The starting design was a 64-residue minibinder against a phosphinothricin acetyltransferase from Phycisphaerae. All structures and binding outcomes here were computed rather than measured.

Target sequence: MRIRLMQREDCGPVADVLNHAISTGIAHFGTVMTNEDEVRADWEATRAVYPWLVAGSDDDSFIGFAKASAWKSRKAYAWTVESGIYLVEGAQGKGVGSALYESLFTALRAQGYRVVLAGVSVPNPASERLHETLGMRRVGDIAPAGYKHGQWVDVRIYQKLLSPCDGTDIPMPIRDVQSTWDELEAKKQVNT

Starting binder: MKLSYDEEEEGYWAEVDGNAYFLDAFGRIWRYDADDDDDDDDNGVMVGYLPSMSLADFLRFVLR

The two are predicted to dock like this:
């Protein structure tokens, strides 16, 4: 399994895995199918400063993705992101989610982001365990948060502190995704 | 098209065809749609990134 930055060719597979979540469960609140062009537009608008990571199998087949996005637009919130993660059917329980999120958090920390928020539709024991095992703190439930497939859905909010946020710590300017990723990859080569 | 500077958020507003665009202090470009009826300016959608934070490039982006 290899984790890499998303490329344009991944927009189709990303749309497919999102559409599977939209059509078959409560993990994604969308009720209208997306498409490759919508995924590409979002990716192109955000990829320079918000990482999108893809997990590929040994034969380079798409098995999932994780991304960050802005939580809110005001400058005071610039160091807080939301995260999302989606795996193809049958990829669960194989460590893919942990690997994607560990890589995402490593990139986000190196870029200078400080806080990650993730909303998990509950009950979802696998996703709840993933977030808790990664050291994320449950900060609250929105119960209910929405209505889908004939039922009200609760959302649990998890928080990861990428680095300490105390009152004397001045956050650094956010670095771009590509240069940060290249530096992290270069460090792996030196240490092997 | 209307153009203004936001002293508090340290960025530029451009209004085109009833939509508002904001280039923020981090180079992110936000769009706020015309039918937004709330007074909460945190509901923008990120639509681009300009690391140069060039006003000319911002206007080119908005008018494309």
């Amino acid at each position: 399994m290899r984790i890499r930055l998303m490329q344009r060719e991944d927009c189709g597979p990303v749309a497919d895995v999102l559409n599977h979540a939209i059509s078959t469960g409560i993990a994604h609140f969308g009720t209208v199918m997306t498409n490759e062009d919508e995924v590409r537009a979002d990716w192109e608008a955000t990829r320079a400063v918000y990482p999108w990571l893809v997990a590929g199998s040994d034969d380079d087949s798409f098995i999932g993705f994780a991304k960050a996005s802005a939580w809110k637009s005001r400058k005071a919130y610039a160091w807080t992101v939301e995260s999302g993660i989606y795996l193809v059917e049958g990829a669960q329980g194989k460590g893919v989610g942990s690997a994607l999120y560990e890589s995402l958090f490593t990139a986000l920390r190196a870029q200078g982001y400080r806080v990650v928020l993730a909303g998990v539709s509950v009950p979802n024991p696998a996703s709840e365990r993933l977030h808790e095992t990664l050291g994320m703190r449950r900060v609250g439930d929105i119960a209910p948060a929405g209505y889908k497939h004939g039922q009200w859905v609760d959302v649990r909010i998890y928080q990861k502190l990428l680095s300490p946020c105390d009152g004397t710590d001045i956050p650094m300017p956010i670095r771009d995704v590509q240069s940060t990723w290249d530096e992290l990859e270069a460090k792996k080569q030196v240490n092997t | 098209m209307k153009l203004s500077y936001d002293e508090e958020e340290e960025g530029y507003w451009a209004e085109v065809d009833g939509n508002a665009y904001f280039l923020d202090a981090f180079g992110r470009i936000w769009r706020y749609d015309a039918d937004d009826d709330d007074d909460d300016d945190d509901n923008g959608v990120m639509v681009g990134y300009l690391p140069s934070m060039s006003l000319a490039d911002f206007l080119r982006f908005v008018l494309r």

The binder sat mainly against a target loop running from Lys72 to Trp79. Binder Glu8, Glu9 and Glu10 gathered around target Lys75, while binder Phe26 lay against Lys75, Ala78 and Trp79. Binder Trp30, Tyr32 and Asp42 met target Ala70, Ser73 and Arg74 between them. Binder Arg28, Met46 and Tyr49 covered a second target patch, from Thr46 to Tyr50. Each candidate was made from the best design so far, the working design, and compared with it.

## Candidate 1

With phenylalanine 26 to leucine and tyrosine 32 to methionine, the binder was predicted to hold the target more loosely.

The loop's Phe26 had spanned target Lys75, Ala78 and Trp79, but the smaller leucine reached only Ala78. On strand 4, methionine lacked the hydroxyl that had hydrogen-bonded to target Ser73. Either could have mattered, and new salt bridges to target Lys72 and Arg74 evidently did not compensate.

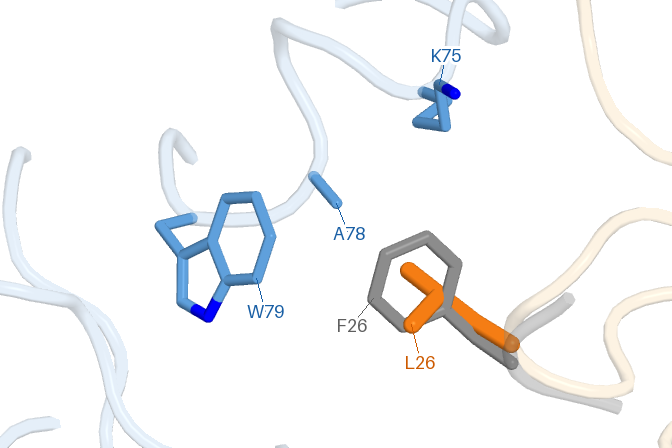
Phenylalanine 26 to leucine near target Lys75, Ala78 and Trp79, with the old side chain gray, the new one orange and target residues blue. Each close-up shows one of several predicted models, with close polar atoms joined by dashes; the discussion ignores those that don't recur across predictions.

## Candidate 2

If tested, glutamate 10 to tyrosine with phenylalanine 26 to methionine would be expected to come out far behind the working design.

Glu10, on strand 2, had formed a salt bridge with target Lys75, which the uncharged tyrosine only grazed. Met26 left the phenylalanine's site for target Val49 and Ile174. Lys75 thus lost both a charge partner and its aromatic cover, a plausible cause of the drop.

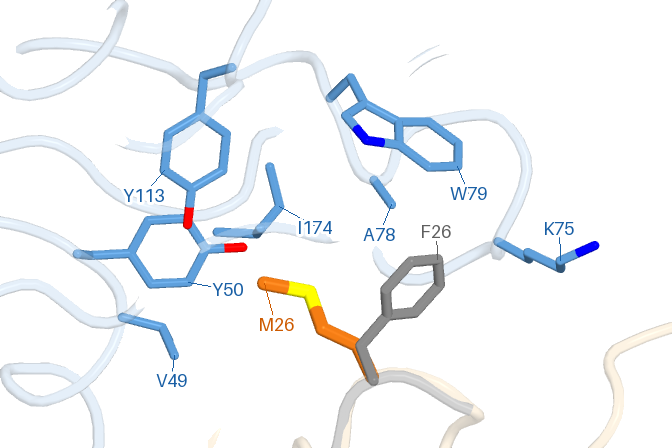
Phenylalanine 26 to methionine, with target residues including Val49, Lys75, Trp79 and Ile174.

## Candidate 3

The predicted outcome for glutamate 8 to aspartate with aspartate 42 to glycine was a wash.

Both sat in loops. Asp8 kept the backbone hydrogen bond to target Lys75, while Gly42 gave up the aspartate's contacts with target Arg74. Binder Glu9 gained a salt bridge to that arginine, which may have offset the loss.

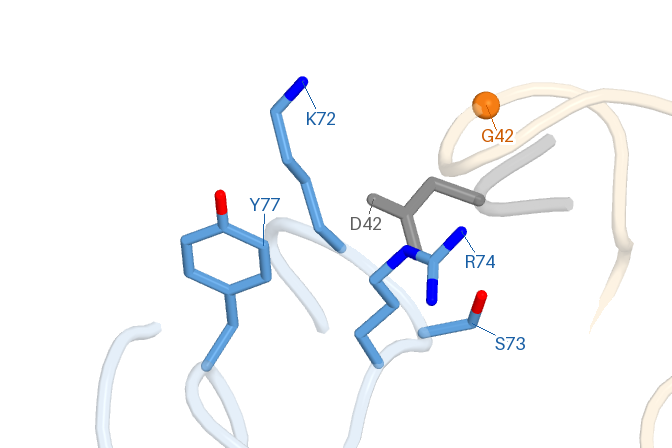
Aspartate 42 to glycine beside target Lys72, Ser73, Arg74 and Tyr77.

## Candidate 4

Aspartate 41 to leucine was modelled as binding about as well as the working design.

This loop aspartate had made no lasting contact. Leucine leaned against target Arg74, whose long side chain offers some nonpolar surface, and made a backbone hydrogen bond to target Ser73. The added contacts brought no clear advantage, so the starting design stayed.

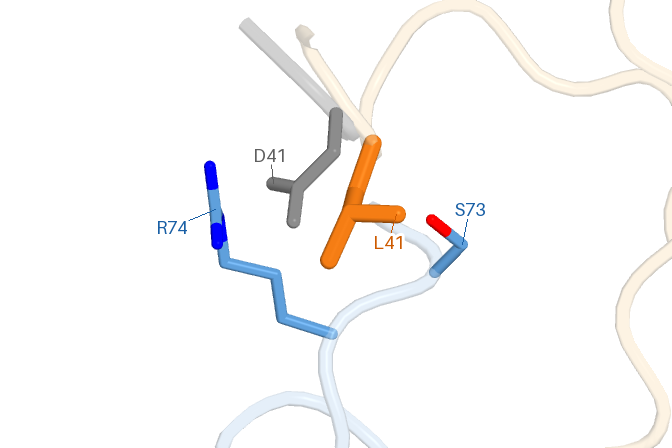
Aspartate 41 to leucine next to target Ser73 and Arg74.

## Candidate 5

A binder combining glutamate 10 to tyrosine, arginine 28 to serine, tryptophan 30 to isoleucine and aspartate 41 to tryptophan was expected to finish far behind.

It could not be placed reliably on the target, so its contacts were unknown. The mutations removed the charge facing target Lys75 and shrank the strand 4 side chains that had met target Tyr50, Ala70 and Ser73. That may have been too much at once, but no single mutation could be blamed.

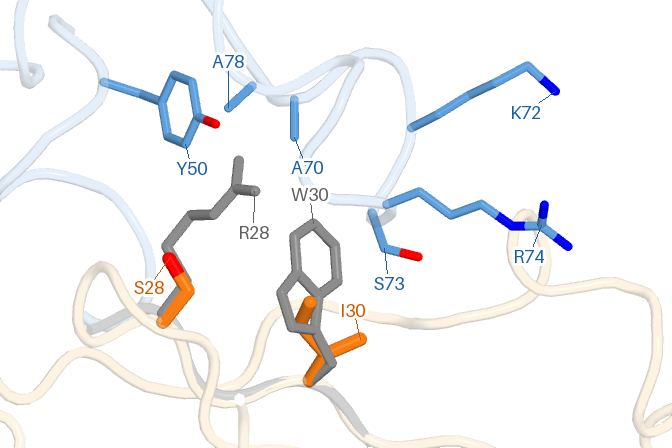
Arginine 28 to serine and tryptophan 30 to isoleucine, laid onto the earlier design's pose near target Tyr50, Ala70 and Ser73.

## Candidate 6

For glutamate 9 to histidine with phenylalanine 26 to methionine, the computed result was a loss.

The loop's Glu9 had hydrogen-bonded to the backbone of target Lys75, whereas histidine merely brushed target Arg74. Met26 again abandoned the phenylalanine's site, this time for target Ile174 alone. A flexible chain seemed a poor substitute for a flat ring, though the two mutations could not be separated.

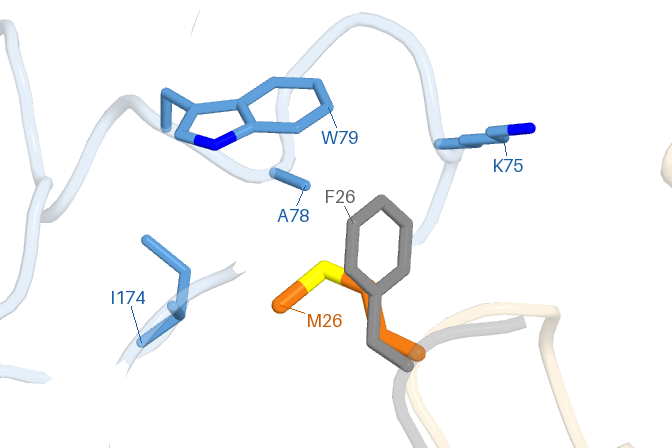
Phenylalanine 26 to methionine, with target Lys75, Ala78, Trp79 and Ile174.

## Candidate 7

Glutamate 9 to leucine was predicted to loosen binding.

Leucine's side chain cannot hydrogen-bond, so the link to the target's Lys75 backbone went, along with the neighbouring bond from binder Glu8. Only a faint touch on target Arg74 remained. As a lone mutation, this suggested that the acid itself was useful beside the positively charged target loop.

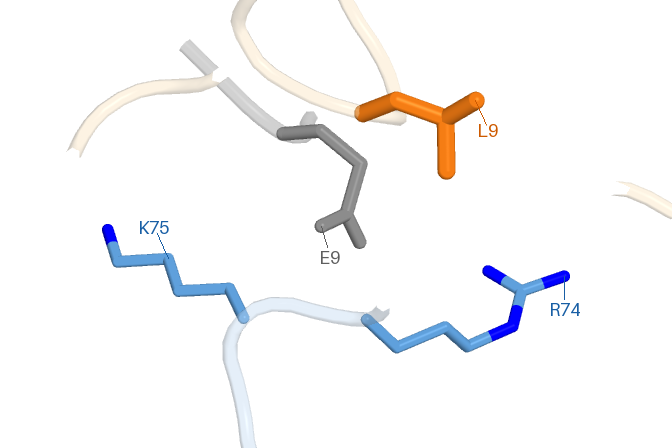
Glutamate 9 to leucine beside target Arg74 and Lys75.

## Candidate 8

Put to the test, glutamate 8 to arginine with valine 47 to isoleucine would be expected to finish level with the working design.

Arg8 lost the backbone hydrogen bond to target Lys75, while binder Asp41 and Asp42 picked up contacts with target Arg74 and Lys72. On strand 5, isoleucine skimmed target Ala45 just as valine had. Tolerance of a charge reversal suggested that position 8 was peripheral.

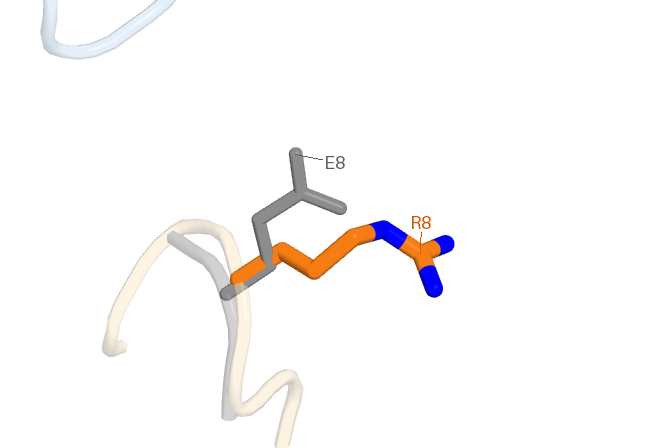
Glutamate 8 to arginine, with no target residue close enough to be drawn.

## Candidate 9

Against the working design, alanine 25 to proline with tyrosine 32 to phenylalanine was a predicted gain.

Ala25 had made no stable contact, but proline rested against target Lys75 and may also have stiffened its own loop. Phe32 gave up the hydrogen bond to target Ser73, so that bond was apparently dispensable here. Neither mutation was tried alone, and both were carried forward in the new working design.

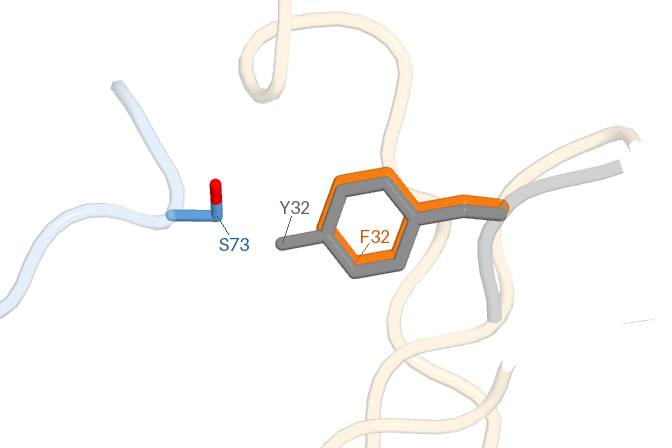
Tyrosine 32 to phenylalanine near target Ser73.

## Candidate 10

With tryptophan 30 to phenylalanine, aspartate 36 to isoleucine, aspartate 41 to leucine and methionine 53 to lysine, the binder was predicted to hold more tightly.

Phe30 kept the tryptophan's contacts with target Ala70 and Ser73, while loop positions 36 and 53 stayed off the interface. Asp41 had by then formed a salt bridge with target Arg74, which leucine traded for nonpolar contact and a backbone hydrogen bond to Ser73. Binder Asp38 and Asp42 added backbone bonds to the same target stretch.

A closer fit between the loops may explain the gain, but Leu41 alone had been neutral earlier and could not claim the credit. All four mutations were kept.

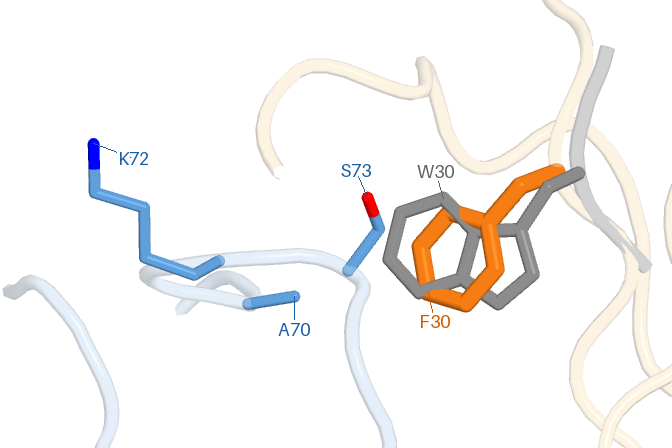
Tryptophan 30 to phenylalanine near target Ala70, Lys72 and Ser73.

## Candidate 11

Proline 25 to serine with methionine 46 to leucine was expected to trail the working design by a wide margin.

Serine replaced proline's nonpolar contact with a hydrogen bond to target Lys75. Leu46, on strand 5, still met target Thr46 and Tyr50. However, binder Glu9 lost its bond to the Lys75 backbone and its close fit against Arg74, and binder Arg28 no longer lay against Tyr50. A looser loop or the branched leucine may have shifted the fit.

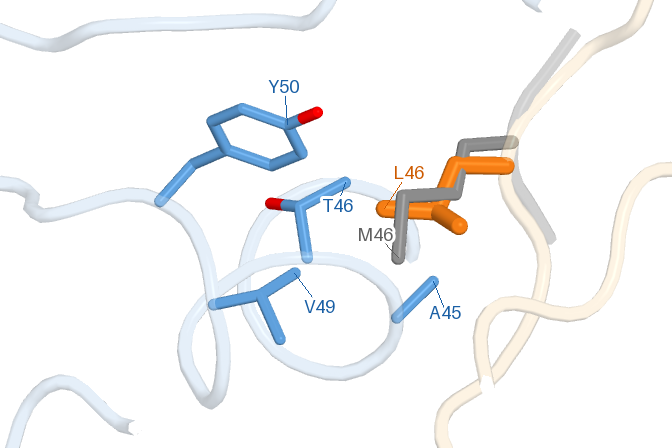
Methionine 46 to leucine among target Ala45, Thr46, Val49 and Tyr50.

## Candidate 12

The computed outcome for glutamate 9 to leucine, phenylalanine 26 to glutamate, phenylalanine 32 to tyrosine and valine 47 to threonine was a large loss.

No trustworthy binding arrangement emerged. Glu9 had by then been salt-bridged to target Arg74, and Leu9 had already done poorly alone. Glu26 also put a charge where a ring had covered target Ala78 and Trp79. These were likelier causes than positions 32 and 47, which had hardly touched the target.

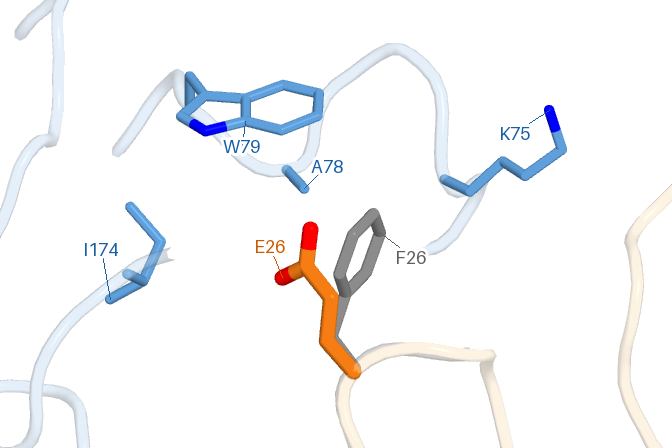
Phenylalanine 26 to glutamate, laid onto the earlier design's pose near target Lys75, Ala78, Trp79 and Ile174.

## Candidate 13

Phenylalanine 26 to tryptophan with aspartate 42 to glutamate was modelled as a looser binder.

Trp26 kept the phenylalanine's partners, but binder Pro25 lost contact with target Lys75 and binder Arg28 stopped lying against target Tyr50. The longer Glu42 reached target Tyr77 yet dropped the salt bridge to Arg74. Both mutations preserved the chemistry, so the extra size may have been the problem.

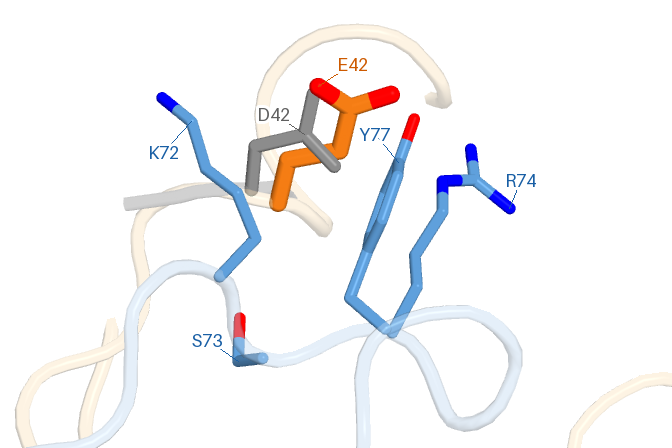
Aspartate 42 to glutamate beside target Lys72, Ser73, Arg74 and Tyr77.

## Candidate 14

If tested, phenylalanine 30 to tryptophan, leucine 41 to aspartate, valine 47 to alanine and glycine 48 to arginine together would be expected to land far behind.

Trp30 retained target Ala70 and Ser73, but Asp41 lost leucine's hold on Ser73 and Arg74. Binder Arg28 also lost its close fit against target Tyr50 and Ala78. Positions 47 and 48 on strand 5 still only skimmed target Ala45. The two reversions had been present in earlier working designs, so the strand mutations may have contributed in ways the contacts did not show.

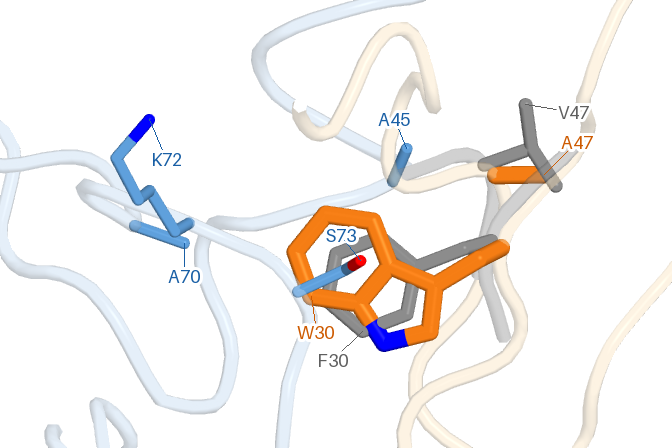
Phenylalanine 30 to tryptophan and valine 47 to alanine, with target Ala45, Ala70, Lys72 and Ser73.

## Candidate 15

Asparagine 19 to leucine was a wash in the predictions.

Neither side chain engaged the target from this spot on strand 3, consistent with a swap from polar to nonpolar making little difference. It was not kept.

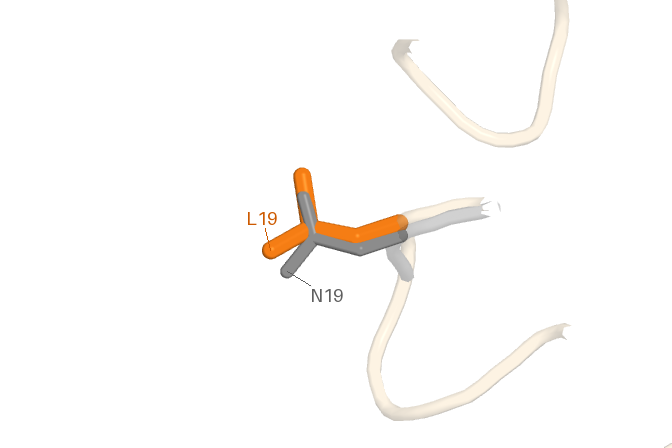
Asparagine 19 to leucine, with no target residue near enough to be drawn.

## Candidate 16

With aspartate 39 to alanine, the binder was predicted to grip the target more tightly.

Neither residue made a lasting contact, so the effect was presumably indirect. Binder Leu41 gained a backbone-to-backbone hydrogen bond with target Arg74, while binder Asp38 lost its bond to that residue. Contacts from binder Arg28 and Phe30 to target Tyr50 and Ala70 also thinned. Removing a charge from this crowded acidic loop may have let it settle better, though the contacts alone did not explain the gain. The mutation was kept.

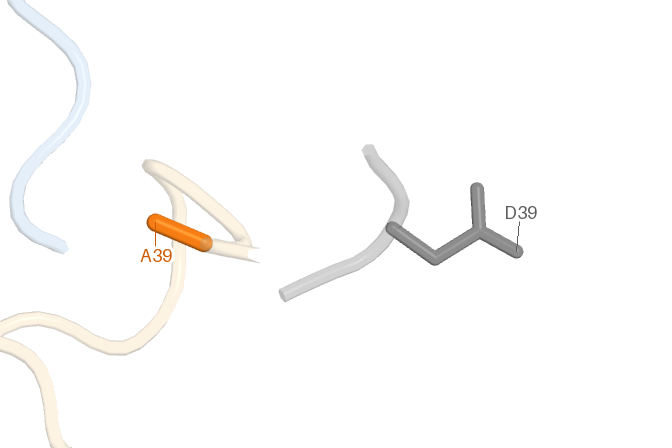
Aspartate 39 to alanine, with the old binder laid onto the new pose and no target residue close enough to be drawn.

## The resulting design

Candidate 16 was the best overall, with a confidently modelled interface and far better predicted binding than the start. It carried Pro25, Phe30, Phe32, Ile36, Ala39, Leu41 and Lys53.

Final binder: MKLSYDEEEEGYWAEVDGNAYFLDPFGRIFRFDADIDDADLDNGVMVGYLPSKSLADFLRFVLR

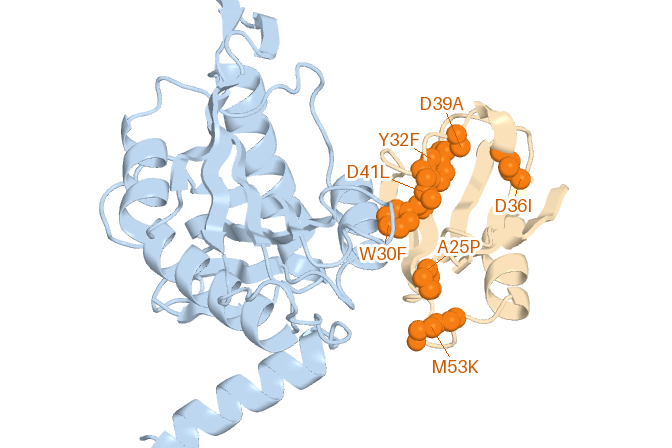
The whole final complex, with the target pale blue, the binder pale orange and side chains that differ from the start as orange spheres.

## What this target wants

The predictions favored a binder that met the target's basic loop with both acids and nonpolar side chains. Binder Glu9 and Asp42 paired with target Arg74, and Glu10 with Lys75. Pro25 and Phe26 covered Lys75, with the phenylalanine extending over Ala78 and Trp79. Binder residues 41 to 44 made backbone hydrogen bonds along target Ser73 and Arg74, with Leu41 adding nonpolar contact and the aromatic Phe30 resting on Ser73.

At the second patch, the favored design kept binder Arg28 hydrogen-bonded to target Tyr50, binder Met46 against target Thr46 and Tyr50, and binder Tyr49 against target Ala48 and Val49. Positions 8 and 19 looked tolerant, and alanine was preferred to aspartate at 39.

The predictions argued against removing the acids at 9 and 10 or replacing Phe26 with anything smaller, larger or charged, although among these only position 9 was changed alone. They also discouraged swapping out Pro25 and Met46 together, and did not reliably reward extra contacts.